An antibody Fv against a Methanosarcinales nucleotidyltransferase domain

The surface covered by the binder comprised a helix with exposed aromatic and charged side chains, the loop after it, and a strand whose backbone was open to hydrogen bonding. It belonged to a polymerase beta nucleotidyltransferase domain-containing protein from Methanosarcinales. All structures and effects on binding described here came from computation, and none was measured.

Target sequence: MISKNDKLLILKYAKKYKLTRVILFGSSSERTDANDIDIGVIGLAPESFFDFCWELYRDLSKPLDVIDLSKDCLFNKLVKRDGVVLYG

Starting Fv: VH: QVHLVQSGSELKKPGASVKVSCKASGYIFTLHYMKWVRQAPGQGLEWMGWIKGATGEPAYAQGFTGRFVFSLDTSVDTAFLEISSLKTEDTGIYYCATFLMLINSDIGLYTFGGEVWGRGTLVTVSS VL: QSVLTQPPSASGTPGQSVNISCSGSSSNTDLPHVYWYQQLPGTAPKLLIYRNNQRQSGVPDRFSGSKSDTSASLAISGLRSEDEADYYCATWDNSLDEWLFGGGTKLTVL

This is the structural model for those sequences.
Amino acid sequence: MISKNDKLLILKYAKKYKLTRVILFGSSSERTDANDIDIGVIGLAPESFFDFCWELYRDLSKPLDVIDLSKDCLFNKLVKRDGVVLYG
Amino acid sequence: QVHLVQSGSELKKPGASVKVSCKASGYIFTLHYMKWVRQAPGQGLEWMGWIKGATGEPAYAQGFTGRFVFSLDTSVDTAFLEISSLKTEDTGIYYCATFLMLINSDIGLYTFGGEVWGRGTLVTVSS
Amino acid sequence: QSVLTQPPSASGTPGQSVNISCSGSSSNTDLPHVYWYQQLPGTAPKLLIYRNNQRQSGVPDRFSGSKSDTSASLAISGLRSEDEADYYCATWDNSLDEWLFGGGTKLTVL
């Protein structure tokens, strides 16, 4: 689980970069004491990945990991199936 | 191994121009920004701005919007800082630096990979 | 709001601890996440601490950071002569869209 302020920041940047979906996964989806924030994204333009990651990394309360869910692999299928949708 | 290799020292007269280079290796240049930092003699650090590796679009800090120009040559992964109409107060060390993104291409993971600095280029402007 | 204030100097003896403070401009504005840099004489700055308290890879655990709403602190325990350097705090200022550095603290190890 993530803080209200961190959720609002993720929603702000998801809208700014016109993402299709943001999914929270890993320990941050289940625990408030997780060491980092793990999100998967759909619809992020390749040239905008650094900007998106940096702006969130700069502002979030915890270190950020971002996964590009546009790739078709088993891990990404599980994130899409079991993760917590934050946006889209 | 990530490296930023900067060009050598410059000695210039007021009114001249200088172009400092910063050659990057060991990471995907076009996925990162290159920032520039100035340090005048005996002074602290000043962020001058940065340039987006993907587009070559610069952003300048307040106070660096005039005689300072950032540019790139992505064919050789090199960033440039050009200073025109040099003044004696431009004397200092000019650093390039980048925040790194670690990329695990197997799963598309993006995470913070640290920060790397060049050794700096001394520019001396004197009559 | 656009100024980070550090003491101009600090000192200690080998084996002791030292703290270097960093505070924002006055008043009501929360300090953004703080980054700490070490600059050894004649060398480029090196990132030590990012996001208040996260150590850069390769930085010994005797370097640590902390932050309150309006200030941050770099702590160096087990002080060594090689720690003699200038130390800078930095933040990203969201209103200016700029990095701001503190004025720096010269640490002397006696």
């Amino acid at each position: 689980m993530i803080s209200k302020n961190d959720k609002l920041l993720i929603l702000k940047y998801a809208k700014k970069y016109k993402l299709t979906r943001v999914i929270l996964f890993g320990s941050s989806s289940e625990r408030t004491d997780a060491n980092d924030i793990d999100i998967g994204v759909i619809g992020l333009a390749p040239e905008s990945f650094f900007d998106f990651c940096w702006e969130l990394y700069r502002d979030l309360s915890k270190p950020l990991d971002v996964i590009d869910l546009s790739k078709d692999c088993l891990f990404n299928k599980l994130v899409k199936r079991d993760g917590v949708v934050l946006y889209g | 191994q990530v490296h930023l290799v900067q060009s050598g020292s410059e000695l210039k007269k007021p009114g001249a121009s200088v172009k400092v280079s910063c050659k990057a290796s060991g990471y995907i240049f076009t996925l990162h920004y290159m920032k520039w930092v100035r340090q005048a003699p005996g002074q602290g650090l000043e962020w001058m701005g940065w340039i987006k590796g993907a587009t070559g679009e610069p952003a300048y800090a307040q106070g660096f919007t005039g005689r300072f120009v950032f540019s790139l040559d992505t064919s050789v992964d090199t960033a440039f800082l050009e200073i025109s109409s040099l003044k004696t107060e431009d004397t200092g060390i000019y650093y390039c630096a980048t925040f790194l993104m670690l990329i695990n291409s197997d799963i598309g993971l993006y995470t913070f990979g640290g920060e790397v600095w060049g050794r700096g280029t001394l520019v001396t402007v004197s009559s | 709001q656009s100024v980070l204030t550090q003491p101009p100097s600090a000192s200690g003896t080998p084996g002791q601890s030292v703290n270097i403070s960093c505070s924002g401009s006055s008043s009501n504005t929360d300090l953004p996440h703080v980054y700490w840099y070490q600059q050894l004489p004649g060398t480029a700055p090196k990132l030590l601490i990012y996001r208040n308290n996260q150590r850069q890879s390769g930085v010994p655990d005797r370097f640590s950071g902390s932050k309150s709403d309006t200030s941050a602190s770099l702590a160096i325990s087990g002080l060594r002569s090689e720690d003699e350097a200038d130390y800078y705090c930095a933040t990203w200022d969201n209103s200016l869209d700029e990095w701001l550095f503190g004025g720096g603290t010269k640490l002397t190890v006696l």

Binder residues carry the prefix HC or LC for the heavy or light chain, numbered sequentially along each chain. At the start, the third HC loop paired backbone to backbone with target V66 and D68. Aromatic residues from both chains covered target F50, W54 and Y57, while LC R51 hydrogen bonded to the backbone where the helix ran into the loop. Each design was made from, and compared with, the best so far, termed the incumbent.

The first design, HC L109->R with LC Y35->I, was a poorer predicted binder. The arginine turned leucine's packing against target D65 into a salt bridge and still lay on target I67. The isoleucine lost tyrosine's faint contact with target W54 and Y57, and LC H33 lost its bond to the target L60 backbone. A new salt bridge was thus no guarantee of improvement.

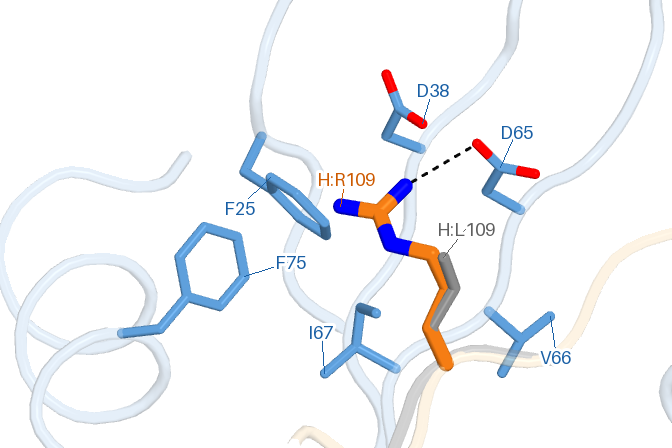
HC L109->R near target D65 and I67, with the old side chain gray, the new one orange and target residues blue. The close-ups each come from a single predicted structure, whose polar contacts are dashed; some don't hold up in repeat predictions, and the text doesn't count them.

With HC K52->L and LC Q54->E, predicted binding was stronger, and this design became the incumbent. In the second HC loop, leucine gave up a salt bridge to target D51, while the glutamate in the second LC loop settled against target P63. HC F112 also gained packing on target F50 and C53, and HC I107 on target F75. The added packing may have outweighed the lost charge pair.

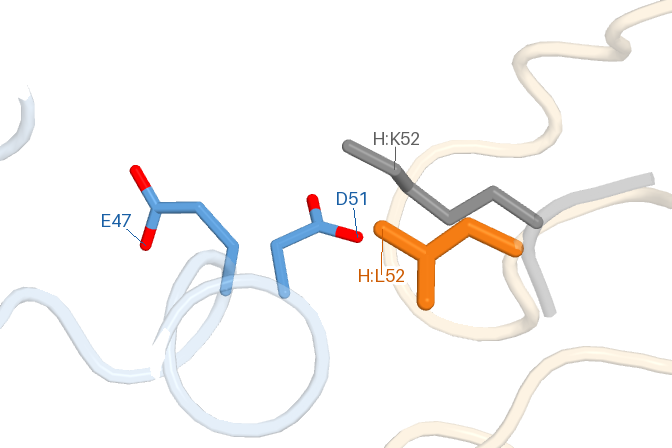
HC K52->L beside target E47 and D51.

HC F112->W with LC R51->L had a large negative predicted effect. Phenylalanine had spanned target F50, C53, W54 and Y57, whereas the bulkier tryptophan engaged only the last of these. Leucine packed against target Y57 and P63 but could not replace arginine's hydrogen bonds to the backbone. Either loss could have contributed.

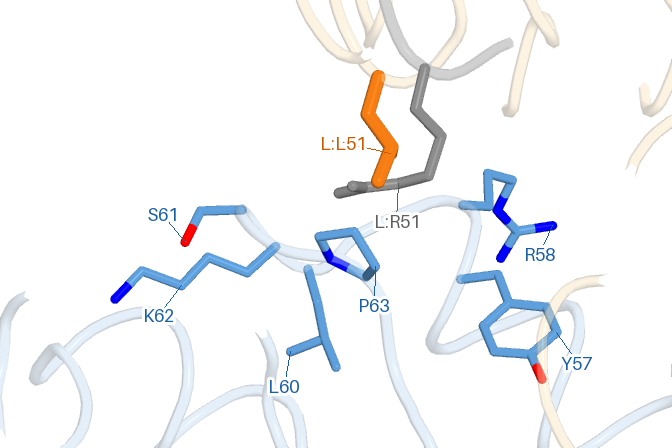
LC R51->L with target Y57, L60, K62 and P63.

Predicted binding was far weaker after HC G108->P and LC H33->Q. Glycine had paired with the backbone of target D68, a bond absent with proline, which has no amide hydrogen and restricts loop shape. Glutamine lost histidine's bond to the target L60 backbone, and HC S105 lost its bond to target K71.

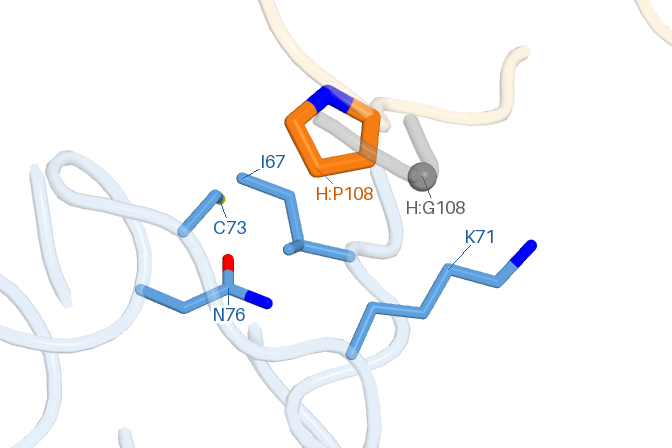
HC G108->P near target I67, K71, C73 and N76.

The adjacent substitutions HC L109->Y and HC Y110->R were expected to hurt. The new tyrosine lay on target F49 instead of target D65 and I67, and arginine formed a salt bridge with target D65. Both backbone pairings, with target V66 and D68, disappeared, suggesting that the loop had slipped from its alignment with the strand.

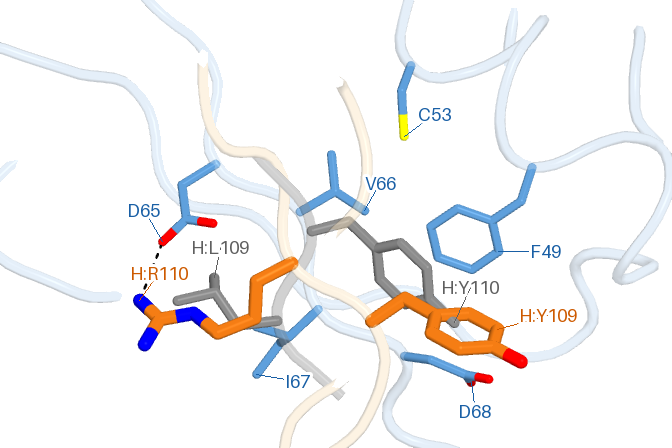
HC L109->Y and HC Y110->R with target F49, D65, V66 and D68.

HC Y33->Q with LC R51->K gave a much poorer predicted binder. In the first HC loop, glutamine stayed on target F50 but lost tyrosine's packing and hydrogen bond with target D51, and HC W50 came off target W54. Lysine preserved arginine's backbone bonds, so the losses along the helix offered a plausible, though unisolated, explanation.

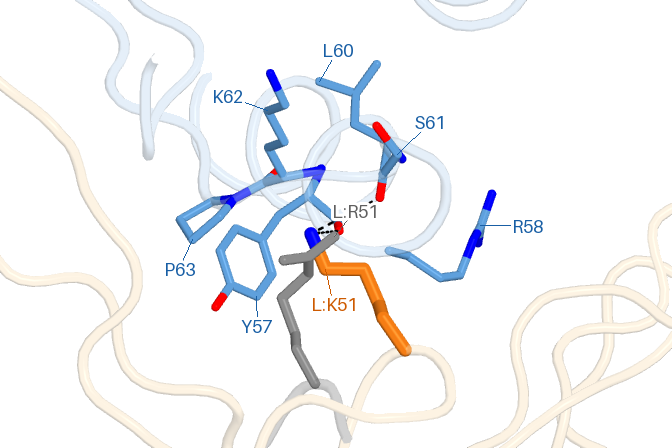
LC R51->K beside target Y57, L60 and K62.

When LC R51->K was paired instead with HC L52->Y, predicted binding was weaker. Tyrosine bonded to the backbone of target E47, which leucine had only grazed, and lysine bonded to the backbone of target Y57, L60 and K62. Apart from HC I107 leaving target F75, the contacts gave little reason for the decline.

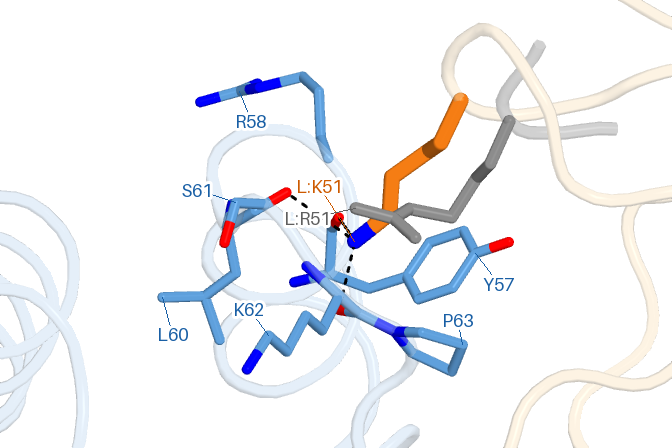
LC R51->K among target Y57, L60, S61 and K62.

LC Y35->A with LC N94->D was expected to hurt greatly. Tyrosine had skimmed target W54 and Y57, and asparagine, in the third LC loop, had hydrogen bonded to target R58 and D59. The new complex could not be modelled reliably, so a cavity left by alanine or repulsion from target D59 remained conjecture.

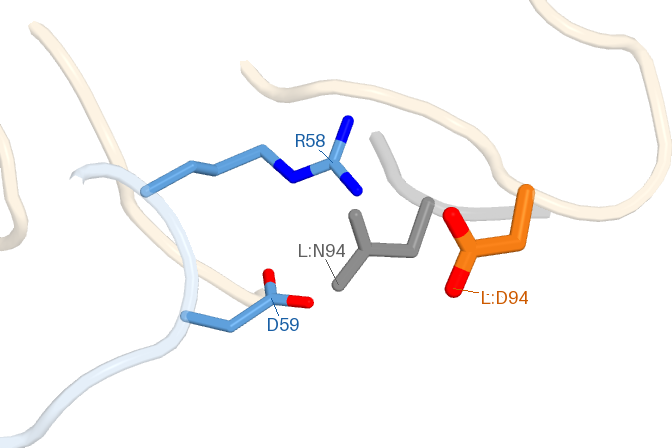
LC N94->D beside target R58 and D59.

LC Y35->F with LC R51->G left predicted binding about the same, and the incumbent stood. Phenylalanine made no consistent contact, and glycine replaced arginine's network with a bond from its own backbone to target Y57. HC I107 gained a backbone bond to target N76, perhaps in compensation. Despite its many contacts, the arginine appeared dispensable in this setting.

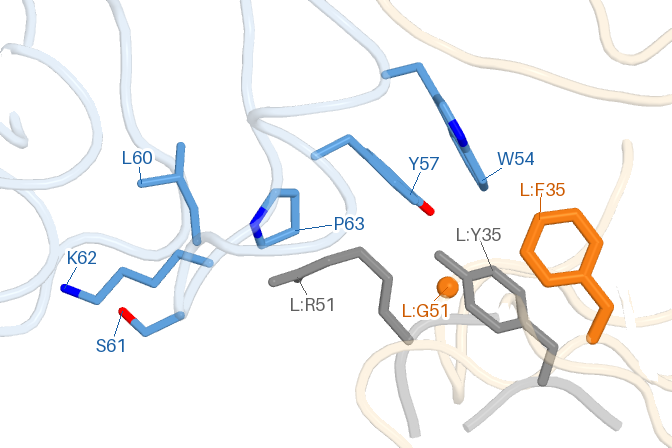
LC R51->G and LC Y35->F with target W54, Y57, L60 and K62.

The predicted effect of HC L31->G with HC T111->L was strongly negative. HC position 31 was marginal to the interface before and after. At HC position 111, a hydroxyl bonded to target D65 gave way to a hydrocarbon, probably a poor neighbour for a carboxylate. The adjacent HC F112 also withdrew from target F50 and C53.

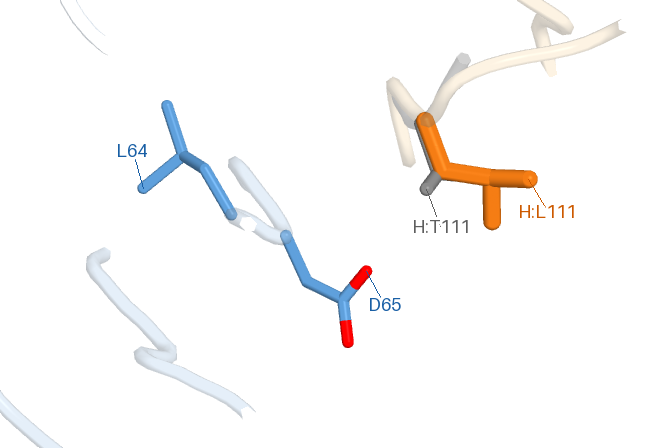
HC T111->L beside target L64 and D65.

HC S105->E with LC W92->Y produced a poorer predicted binder. Serine's backbone had bonded to target K71, whereas glutamate found no lasting partner, and HC I107 left target F75. Tyrosine retained tryptophan's packing on target W54 and R58, although its smaller ring may have covered them less fully.

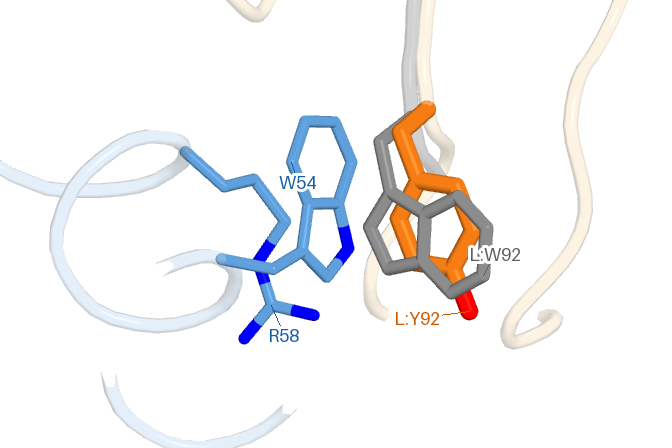
LC W92->Y against target W54 and R58.

Together, HC G108->N, HC L109->F and HC F112->L made predicted binding much weaker. Phenylalanine kept leucine's contacts with target D65 and I67, but asparagine lost the backbone pairing with target D68, and the new leucine reached target W54 and Y57 without F50 or C53. Read alongside the earlier proline and tryptophan, this suggested that both the glycine site and the site of HC F112 were selective for shape.

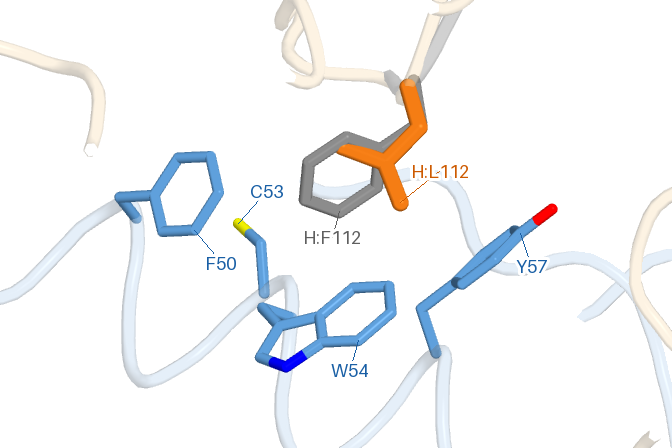
HC F112->L with target F50, C53, W54 and Y57.

HC F99->Y with LC R51->L was a far poorer predicted binder. At the base of the third HC loop, tyrosine held target W54 but lost target Y57. Leucine lay on target K62 and P63 without arginine's hydrogen bonds. HC F112 again left target F50 and C53, a recurring feature of large declines.

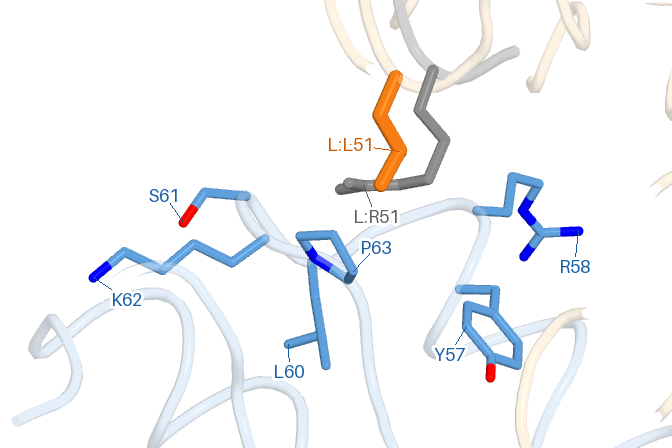
LC R51->L near target Y57, S61, K62 and P63.

HC L52->I with LC W99->Y was expected to hurt considerably. Isoleucine, like leucine, hardly reached target D51. In the third LC loop, however, tryptophan had rested on target W54, and the smaller tyrosine made no stable contact. That lost aromatic packing seemed the likelier cause, though LC N94 also lost its bond to target R58.

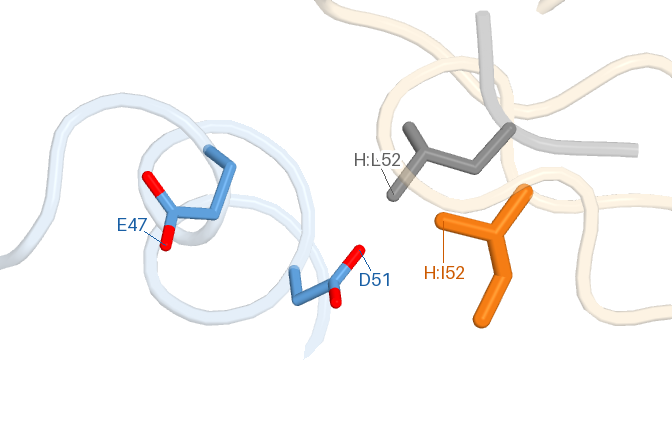
HC L52->I beside target E47 and D51.

The predicted effect of HC Y33->V, LC Y35->F and LC Y50->R was roughly neutral, and none was retained. Valine kept target F50 but gave up target D51, while phenylalanine packed more closely on target W54 and Y57, possibly balancing the loss. Arginine at the LC framework position only brushed target Y57, as tyrosine had.

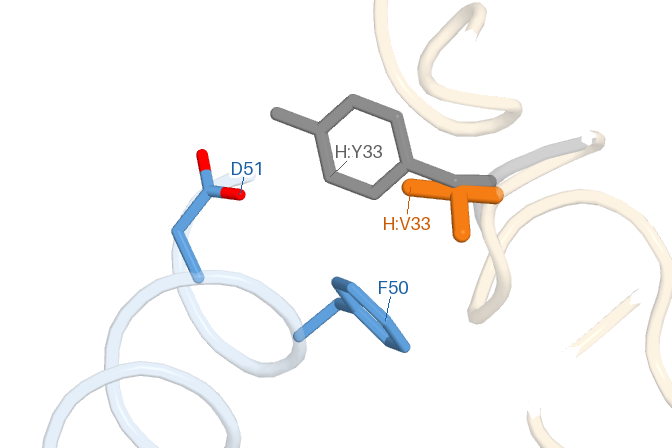
HC Y33->V with target F50 and D51.

HC Y33->R with LC Y50->D yielded a better predicted binder and a new incumbent. Arginine kept the packing on target F50 and replaced the hydrogen bond to target D51 with a salt bridge. Its long aliphatic stem and charged tip plausibly suited an aromatic ring next to an acid. Aspartate both packed on and hydrogen bonded to target Y57, so either substitution could have supplied the gain.

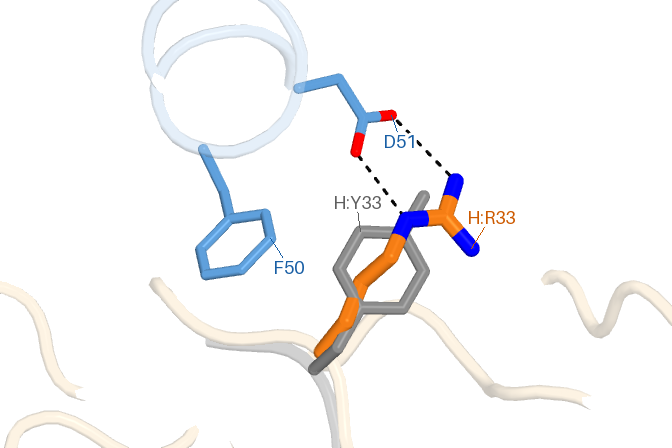
HC Y33->R with target F50 and D51.

Predicted binding was essentially unchanged by HC F99->Y, HC Y110->A and LC N94->T, which were not carried forward. The new tyrosine added target Y57 to its contact with target W54, and threonine shed only faint contacts. Alanine preserved both the packing on target F49 and the backbone pairing with target V66, implying that a ring was not essential there. HC G108 lost its bond to target D68, perhaps offset by new packing on target F49 and F75.

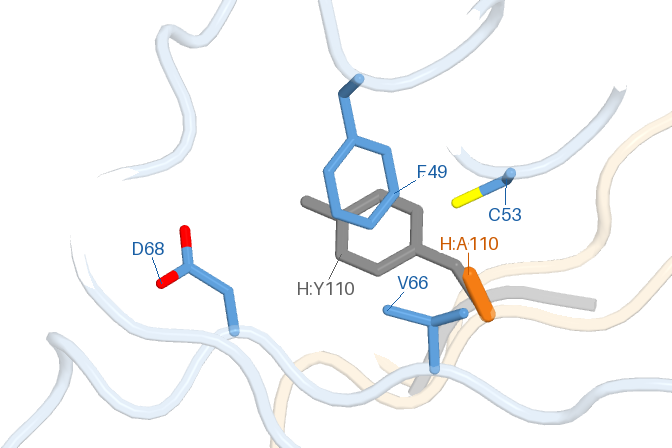
HC Y110->A near target F49, C53, V66 and D68.

HC L31->A, HC M101->L and HC T111->K were together expected to help, and all were kept. Alanine remained peripheral, and leucine took over methionine's packing on target F50 and C53. Lysine lost threonine's hydrogen bonds to target L64 and D65 but lay against the latter, where its positive charge may have suited the acid better than leucine had, even without a salt bridge. HC I107 gained packing on target C73 and a backbone bond to target N76, while HC S105 released target K71.

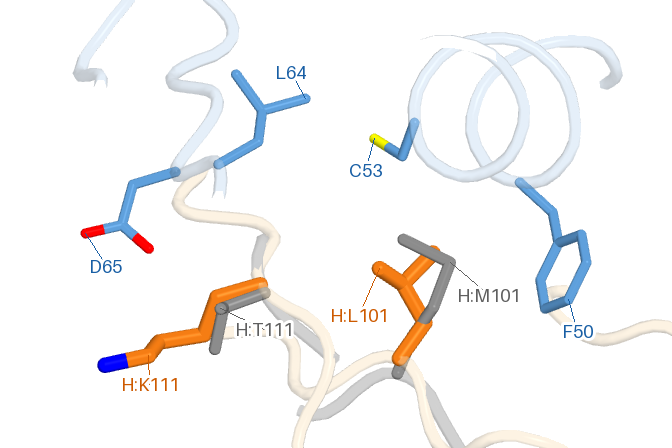
HC M101->L and HC T111->K with target F50, C53, L64 and D65.

This design was the best overall, with predicted binding far stronger than at the start and a confidently modelled interface. It carried HC L31->A, HC Y33->R, HC K52->L, HC M101->L, HC T111->K, LC Y50->D and LC Q54->E.

Final Fv: VH: QVHLVQSGSELKKPGASVKVSCKASGYIFTAHRMKWVRQAPGQGLEWMGWILGATGEPAYAQGFTGRFVFSLDTSVDTAFLEISSLKTEDTGIYYCATFLLLINSDIGLYKFGGEVWGRGTLVTVSS VL: QSVLTQPPSASGTPGQSVNISCSGSSSNTDLPHVYWYQQLPGTAPKLLIDRNNERQSGVPDRFSGSKSDTSASLAISGLRSEDEADYYCATWDNSLDEWLFGGGTKLTVL

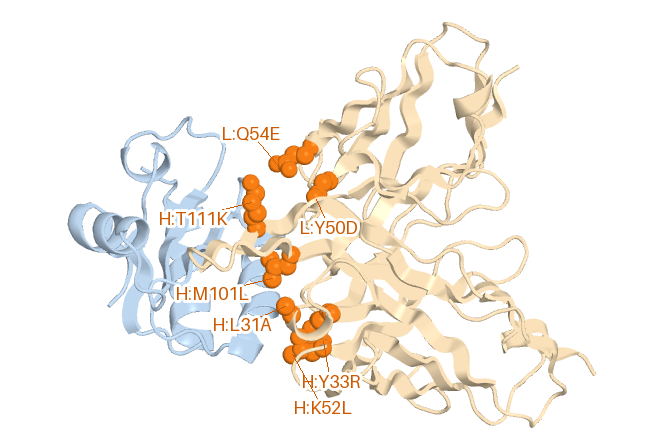
The whole final complex, with the target pale blue, the binder pale orange and side chains that differ from the start as orange spheres.

Because substitutions always came in groups, preferences at single positions remained inferences. On the helix, the predictions favored close hydrophobic cover of target F50, C53, W54 and Y57, supplied by HC F112, HC L101, HC F99, HC W50 and LC W99. Around that core they favored HC R33 spanning target F50 and D51, and a hydrogen bond acceptor at LC position 50 for target Y57. Along the strand they favored backbone pairing through HC positions 108 and 110, with glycine at the first and latitude in size at the second, and a polar or positive side chain at HC position 111. LC R51 suited the target loop's backbone, although glycine was tolerated in one combination. The predictions disfavored designs that resized HC F112, shrank LC W99, replaced HC G108, put leucine at HC position 111 or leucine or lysine at LC position 51, or gained a salt bridge at the expense of strand pairing.